The target was a DUF385 domain-containing protein from Ktedonosporobacter rubrisoli, possibly represented here by a single domain. Its site spanned strands, loops and helices, mixing hydrophobic patches with charged residues, and the binder was an antibody Fv.

Target sequence: MFCSLNSKDDSMATNLAHLASEEVFYLTTIGRVSGRPHKVELWFALNGQTLYILHEGVVGDWIKNVERQPDVLVTIKDTQFTGKARLVKDRKEDELARQLLAGKYQKSADHLVEWVHAPLCFAVDLTI

Starting design: VH: EVQLVESGGGLVQPGGSLRLSCAASGFSVSEYSMHWVRQAPGKGLEWVASIDLEFDLKSYADSVKGRFTISADTSKNTAYLQMNSLRAEDTAVYYCARDDDNDGDPSDHGVGLAYWGQGTLVTVSS VL: DIQMTQSPSSLSASVGDRVTITCRASQSILGYFAWYQQKPGKAPKLLIYSASSLQSGVPSRFSGSRSGTDFTLTISSLQPEDFATYYCQQSFRGITFGQGTKVEIK

Computed backbone of the complex, before any changes:
Amino acid sequence: MFCSLNSKDDSMATNLAHLASEEVFYLTTIGRVSGRPHKVELWFALNGQTLYILHEGVVGDWIKNVERQPDVLVTIKDTQFTGKARLVKDRKEDELARQLLAGKYQKSADHLVEWVHAPLCFAVDLTI
Amino acid sequence: EVQLVESGGGLVQPGGSLRLSCAASGFSVSEYSMHWVRQAPGKGLEWVASIDLEFDLKSYADSVKGRFTISADTSKNTAYLQMNSLRAEDTAVYYCARDDDNDGDPSDHGVGLAYWGQGTLVTVSS
Amino acid sequence: DIQMTQSPSSLSASVGDRVTITCRASQSILGYFAWYQQKPGKAPKLLIYSASSLQSGVPSRFSGSRSGTDFTLTISSLQPEDFATYYCQQSFRGITFGQGTKVEIK
């Protein structure tokens, strides 16, 4: 007789690792005015079960929405996860997130320089 | 009703300074990002600057960095554009604008500037 | 940094025609894209946000679509009040407008 906890966790970890190369994901937030879900397409990088986002553009609705309600749905390709969004404030985490995102999207040292140094870095801590 | 009223435009010599104001009503400048967009005579639209008070973020077009400063005063519900070291190419109608009322419904891909003032003309000439 | 290239720079069409204006981004901007209409002496008017979402109060003859970095504004049946200059706009990184497309009614 044996517990199969490890086989399920390995399957989810393998599925998540295969999703790391997807160009985009979709973040579903709860509208702070309407109370309804809405979806935004974003670039991302994964580190374990944490998803990172940089935001260089003007502050949009999803950022204000997660400030009010940080519980979110993350969709990568055909797979959905629940998660909790947060602004990255820890210096070491911020540096790691930007290295991962630069490694994924930056084609050369002078490509996307302003984006890599964007003022806001968000994390989504995935549940499951 | 959302309204934006720009003021402070006028004739100024090169190297001079001018402060534009955007008086807002029908919403609080603390709740929405505020934007300045300019249009030179006979030319297209050019974004100048944005401010978001909630996240304490300001951003500027490369053409105005170091010369222009955006700010806002919640007690007066007014956004400002301080323009220093003015140049002939800064001659334009300056619009103040605000993002739409959508909280991302049905989707949240960026910013749509739904509300605009009537603009204020800045002429930089000797 | 992000360039938005509109095409054509101008066009003439008859009332009832289907009109298509295109805008290409110099790099990926995902769906961070809007279309505006501007008539002489007036502030711009938002038509389409998030590449394909119709702004409230805009007639349903206007629609937007996206294919990669190519964006299209379509007016299904041009009306006399639709002559104007149209601008595209990205907001993925800062805000950049296209140079404009002037639509004239024959």

Every structure and outcome below was computed, reflecting a prediction of the interface rather than an experiment. Binder residues carry the prefix HC (heavy chain) or LC (light chain), and numbering is sequential along each chain, not by an antibody scheme.

In the starting design, CDR-H2 covered target V59, I63, P119 and L120 and formed salt bridges with target K64. CDR-H3 reached target G31 to S34 and the strand from H38 to E41, while the light chain lay against target E41 to W43, E56 and V58. Each step mutated the best design so far, termed the parent.

## Step 1: CDR-H2 and both third loops

HC F55S+L57P+D100W with LC F92L was predicted to be strongly deleterious. HC F55 had rested on target V59, I63 and L120, and HC L57 on target P119 and L120, but neither replacement held a stable contact. HC W100 removed a negative charge near target D61 without finding a partner. LC L92 still met target W43, although LC Y32 lost its hydrogen bond to the target E41 backbone. Uncovering the hydrophobic patch beneath CDR-H2 was a likely cause, though no mutation was tested alone. The parent was retained.

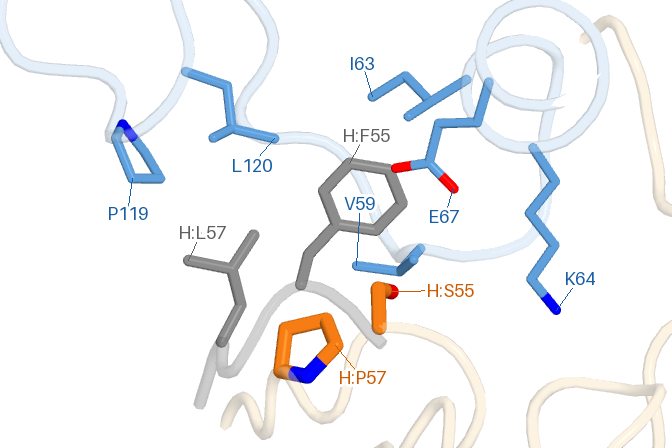
HC F55S+L57P near target V59, I63, P119 and L120, with old side chains in gray, new ones in orange and target residues in blue. Each close-up shows one of several predicted models, with close polar atoms joined by dashes; the text counts only contacts that most of the models share.

## Step 2: LC positions 27 and 92

The pair LC Q27S+F92Y was predicted to be deleterious and was discarded. LC position 27 gave up only a marginal contact with target L112. LC F92 had packed against target W43, whereas tyrosine merely grazed target W43, E56 and G57, and the bond from LC Y32 to target E41 again disappeared. The added hydroxyl may have been a poor fit beside the tryptophan.

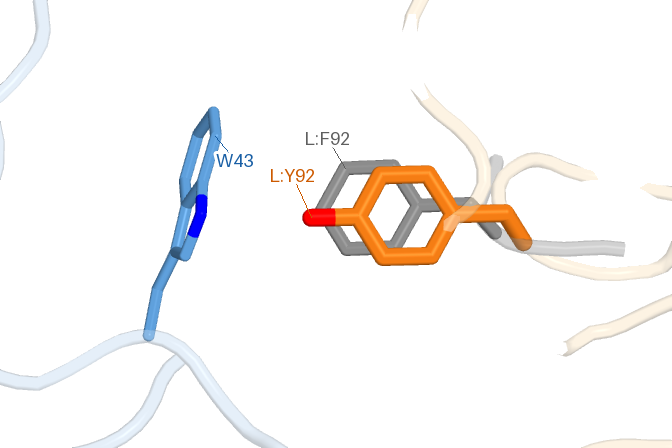
LC F92Y beside target W43.

## Step 3: HC position 101 and LC position 94

Combining HC D101P with LC G94L was predicted to be beneficial, and both were carried forward. HC D101 had lacked a stable partner, while proline settled against target V33. LC L94 extended a faint contact with target E56 to G57 and V58. Introducing proline and replacing glycine both restrict backbone freedom, which may have helped, but their contributions could not be separated.

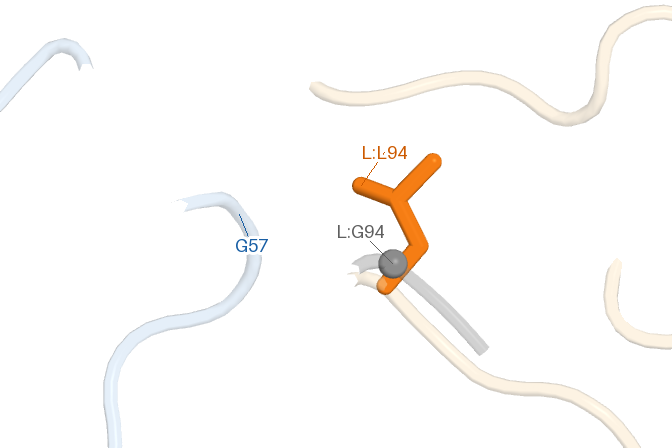
LC G94L beside target G57.

## Step 4: HC positions 102 and 109

HC N102D+H109S was predicted to be beneficial and gave the next parent. HC N102 had made a backbone hydrogen bond to target D61. The aspartate instead lay against target G31, V33 and S34, bonding to the backbone of V33 and S34 and the side chains of S34 and H38. It partly took over this loop from HC D103. HC S109 kept the bond to the target E41 backbone but lost the histidine's packing on target V40 and E41. Carboxylates suit exposed backbone amides, yet the gain could equally have come from the smaller residue at HC 109.

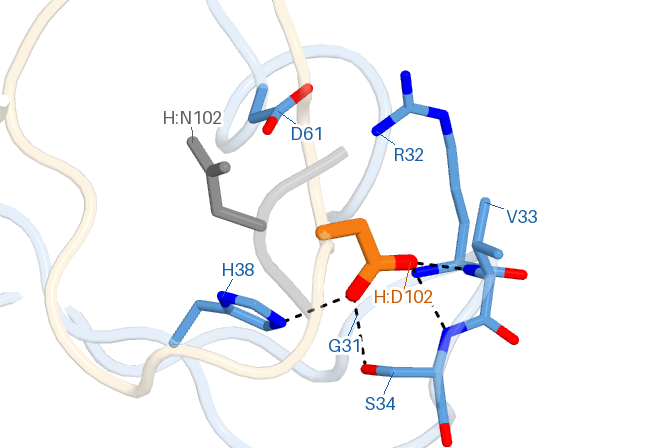
HC N102D with target G31 to S34, H38 and D61.

## Step 5: HC positions 59 and 102

The prediction for HC S59H+D102I was neutral, leaving the parent in place. HC H59 packed against target V58, which serine had only brushed. HC I102 abandoned the aspartate's network with target G31 to S34 and made just a backbone hydrogen bond to target H38. Either that network was dispensable or the histidine offset its loss.

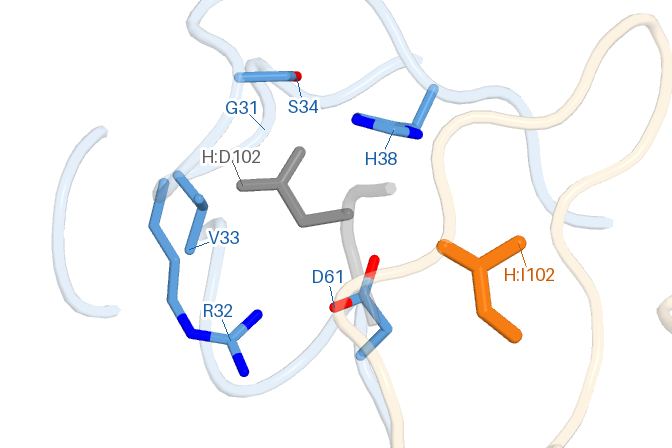
HC D102I with target G31 to S34, H38 and D61.

## Step 6: HC positions 52 and 105

HC D52A+D105E was predicted to be deleterious and was not kept. HC A52 still touched target V59 but could not replace the salt bridge to target K64. HC E31 and E54 also lost their bonds to that lysine, which turned to HC S33 and D99. Meanwhile, HC E105 only skimmed target P37 and H38, without the earlier backbone bond to H38. Disruption of the acidic cluster around target K64 was a plausible explanation, although the second mutation may have contributed.

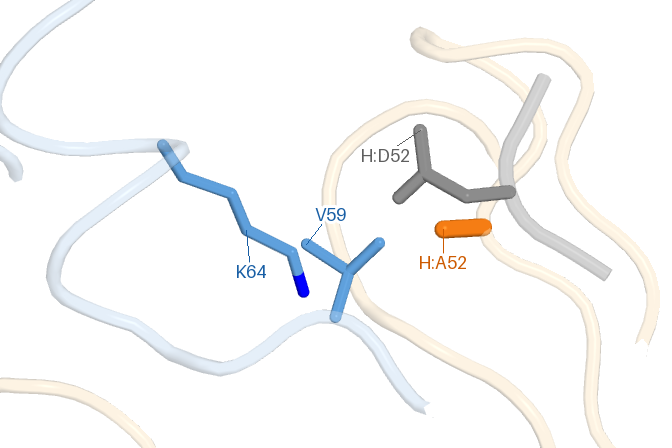
HC D52A beside target V59 and K64.

## Step 7: CDR-H3, CDR-L1 and CDR-L3

Together, HC P106D and LC I29V+Y32F+I95L were predicted to be beneficial, and all four entered the parent. The clearest change was at LC 32, where tyrosine's hydrogen bond to the target E41 backbone gave way to phenylalanine packing on target V40 and L42. HC D106 preserved the main-chain bond with target K39, LC L95 stayed on target V58, and LC V29, like isoleucine, had no stable target contact. Some contacts lapsed, including that of HC L57 with target L120. A better nonpolar match to the target strand may have outweighed these losses, but LC Y32F was not isolated.

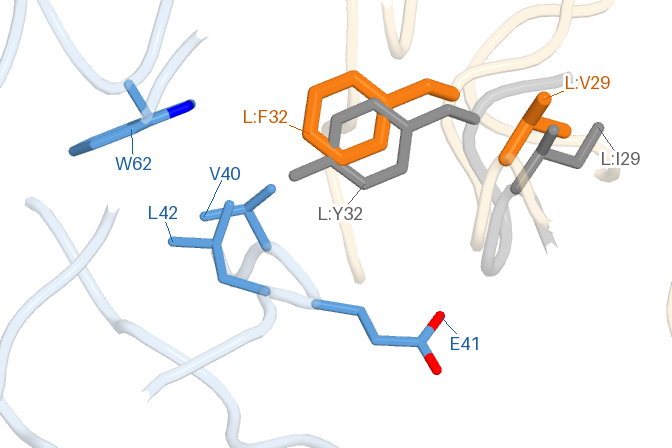
LC I29V+Y32F with target V40, E41, L42 and W62.

## Step 8: HC positions 59 and 105

Introducing HC S59E+D105E was predicted to be neutral, so the parent stood. HC 59 traded glancing contacts with target G57 and V58 for one with P119. HC 105 continued to graze target P37 but no longer R36. Neither glutamate formed a salt bridge, consistent with peripheral roles.

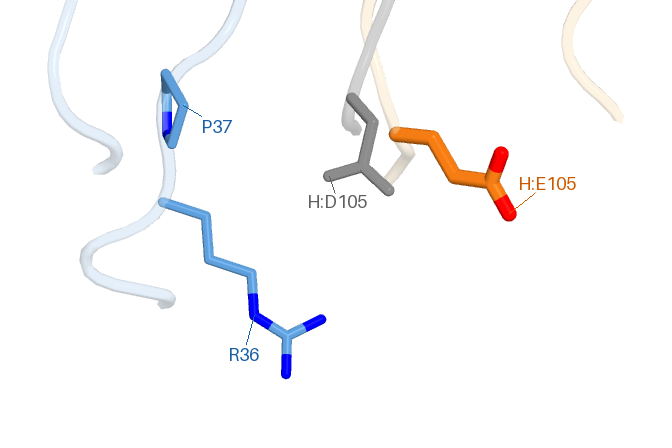
HC D105E near target R36 and P37.

## Step 9: HC position 110 and LC position 30

A strongly deleterious effect was predicted for HC G110L with LC L30E, and both were dropped. LC L30 had covered target E41, L42 and W43. Glutamate retained only target E41, placing two negative charges together. HC L110 made only faint contacts, with target V40 and D61, and HC D108 lost its packing on target H38. Repulsion and lost hydrophobic contact at LC 30 probably mattered, though replacing glycine may also have strained CDR-H3.

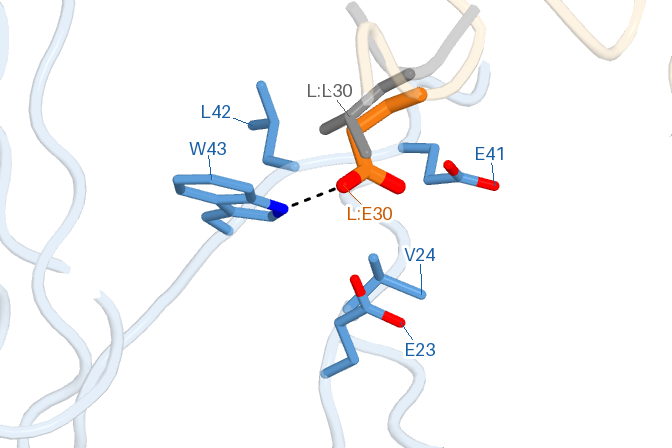
LC L30E with target E23, V24 and E41 to W43.

## Step 10: CDR-H1, CDR-H3 and CDR-L1

HC E31N+D103L+D108Q with LC L30Y was predicted to be strongly deleterious, and the parent was unchanged. HC N31 lost the backbone bond to target K64, HC L103 remained marginal, and HC Q108 kept its main-chain bond with target K39 but left H38. LC Y30 hydrogen-bonded to target E23 and W43 and added packing on E23 and V24, while losing L42. Its new contacts thus did not rescue the combination, and the contacts alone did not identify the cause.

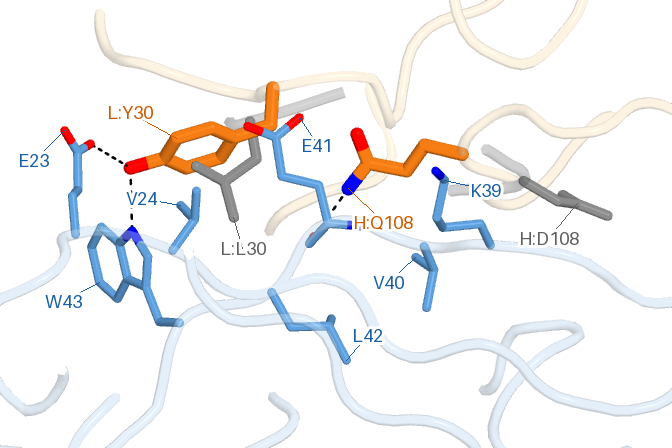
HC D108Q and LC L30Y with target E23, V24 and K39 to W43.

## Step 11: HC position 102 and LC position 94

Pairing HC D102E with the reversion LC L94G was predicted to be neutral, and neither was adopted. In the parent, HC D102 touched target G31 and bonded to target R32, V33 and D61. Glutamate spread across target G31 to S34 and H38, adding hydrogen bonds to S34. LC G94 kept only a faint contact with target G57. The richer network brought no net gain, unless the reversion masked one.

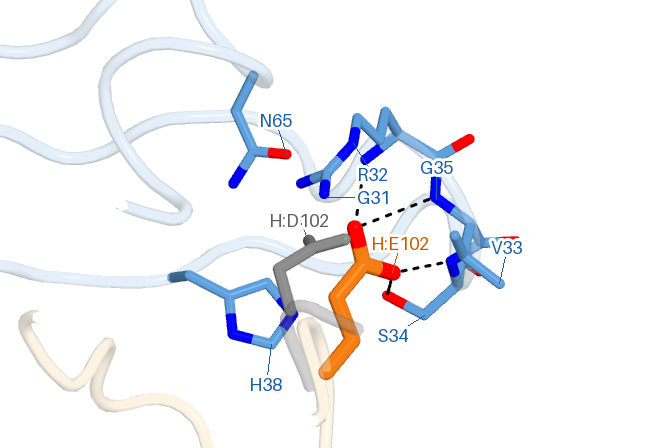
HC D102E with target G31 to G35, H38 and N65.

## Step 12: CDR-H2, CDR-H3 and CDR-L1

HC D52V+G104F+S107L with LC L30Y was predicted to be strongly deleterious and was rejected. The binder could not be placed reliably, so no new contacts could be read. The mutations removed the HC D52 charge that had paired with target K64, replaced the LC leucine lying on target E41 to W43, and enlarged two small HC residues that had skimmed target H38 and K39. Any of these could have been responsible.

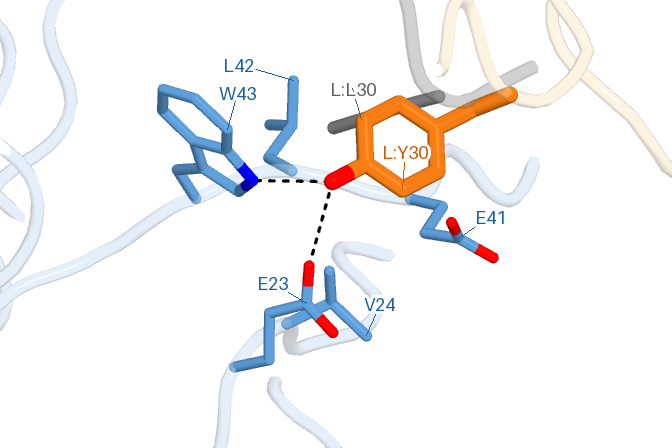
LC L30Y with target E23, V24 and E41 to W43.

## Step 13: CDR-H3 and CDR-L3

For HC P101S+D102S+G104D with LC L95F, the predicted effect was neutral, and the parent remained. HC S101 left target V33 and only brushed D61, while HC S102 and D104 held no stable contacts. LC F95 stayed on target V58, and HC L57 regained target L120. The contacts with target G31 to V33 therefore appeared dispensable, or at least open to compensation.

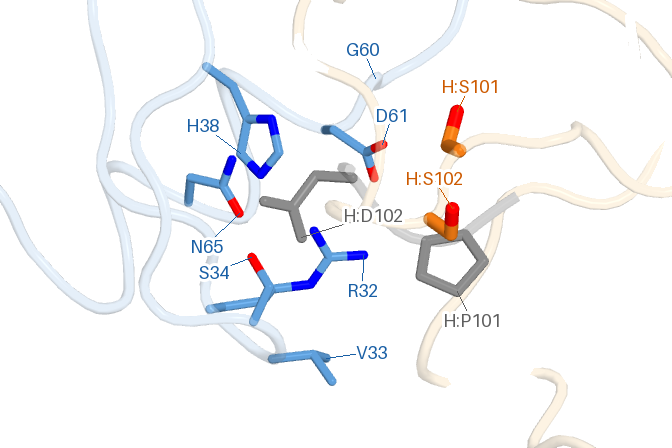
HC P101S+D102S near target R32 to S34, H38 and D61.

## Step 14: HC positions 104 and 106

HC G104Q+D106V was predicted to be neutral and was not carried forward. HC 104 shifted its slight contact from target H38 to R36. HC V106 lost the main-chain bond with target K39 and lay loosely along P37 to K39, suggesting that this part of CDR-H3 had some latitude.

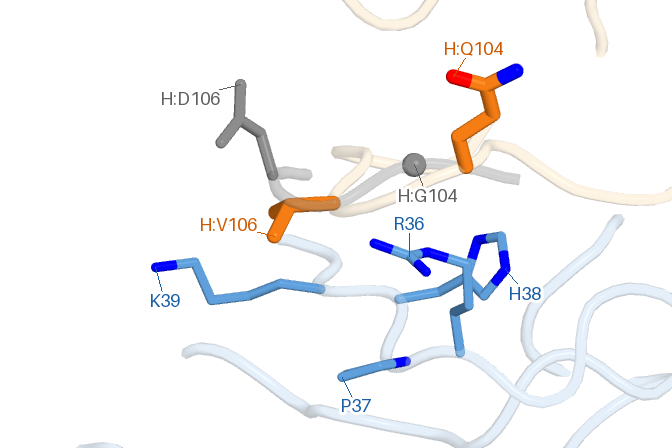
HC G104Q+D106V beside target R36 to K39.

## The resulting design and the target's preferences

The best design was that of step 7, carrying HC D101P+N102D+P106D+H109S and LC I29V+Y32F+G94L+I95L. It was predicted to be far better than the start, with a confidently modelled interface.

Final design: VH: EVQLVESGGGLVQPGGSLRLSCAASGFSVSEYSMHWVRQAPGKGLEWVASIDLEFDLKSYADSVKGRFTISADTSKNTAYLQMNSLRAEDTAVYYCARDDPDDGDDSDSGVGLAYWGQGTLVTVSS VL: DIQMTQSPSSLSASVGDRVTITCRASQSVLGFFAWYQQKPGKAPKLLIYSASSLQSGVPSRFSGSRSGTDFTLTISSLQPEDFATYYCQQSFRLLTFGQGTKVEIK

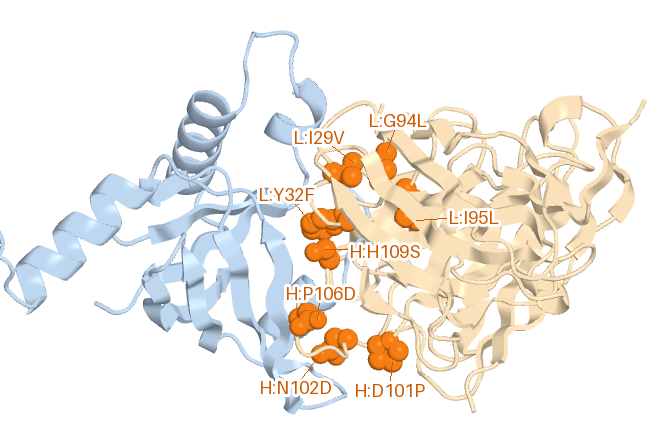
The final complex, with the target in pale blue, the binder in pale orange and side chains that differ from the start as orange spheres.

The predictions favored nonpolar cover in two regions. LC L30, F32 and F92 lay over target V40 to W43, while HC F55 and L57 covered target V59, I63, P119 and L120. Nearby, target V58 accepted isoleucine, leucine or phenylalanine at LC 95. The favored design also matched charges, with acidic HC D52 and E54 at target K64, LC R66 at target E41, and LC R93 at target E56 and E114. CDR-H3 bonded to the target K39 backbone, with HC D108 resting on target H38, whereas HC 101, 102 and 106 tolerated varied side chains.

Because mutations always came in groups, the warnings remain inferences. The predictions disfavored combinations that stripped the hydrophobic side chains from HC 55 and 57, removed the acid at HC 52, added bulk at HC 110, placed tyrosine at LC 92, or replaced LC L30 with glutamate or tyrosine.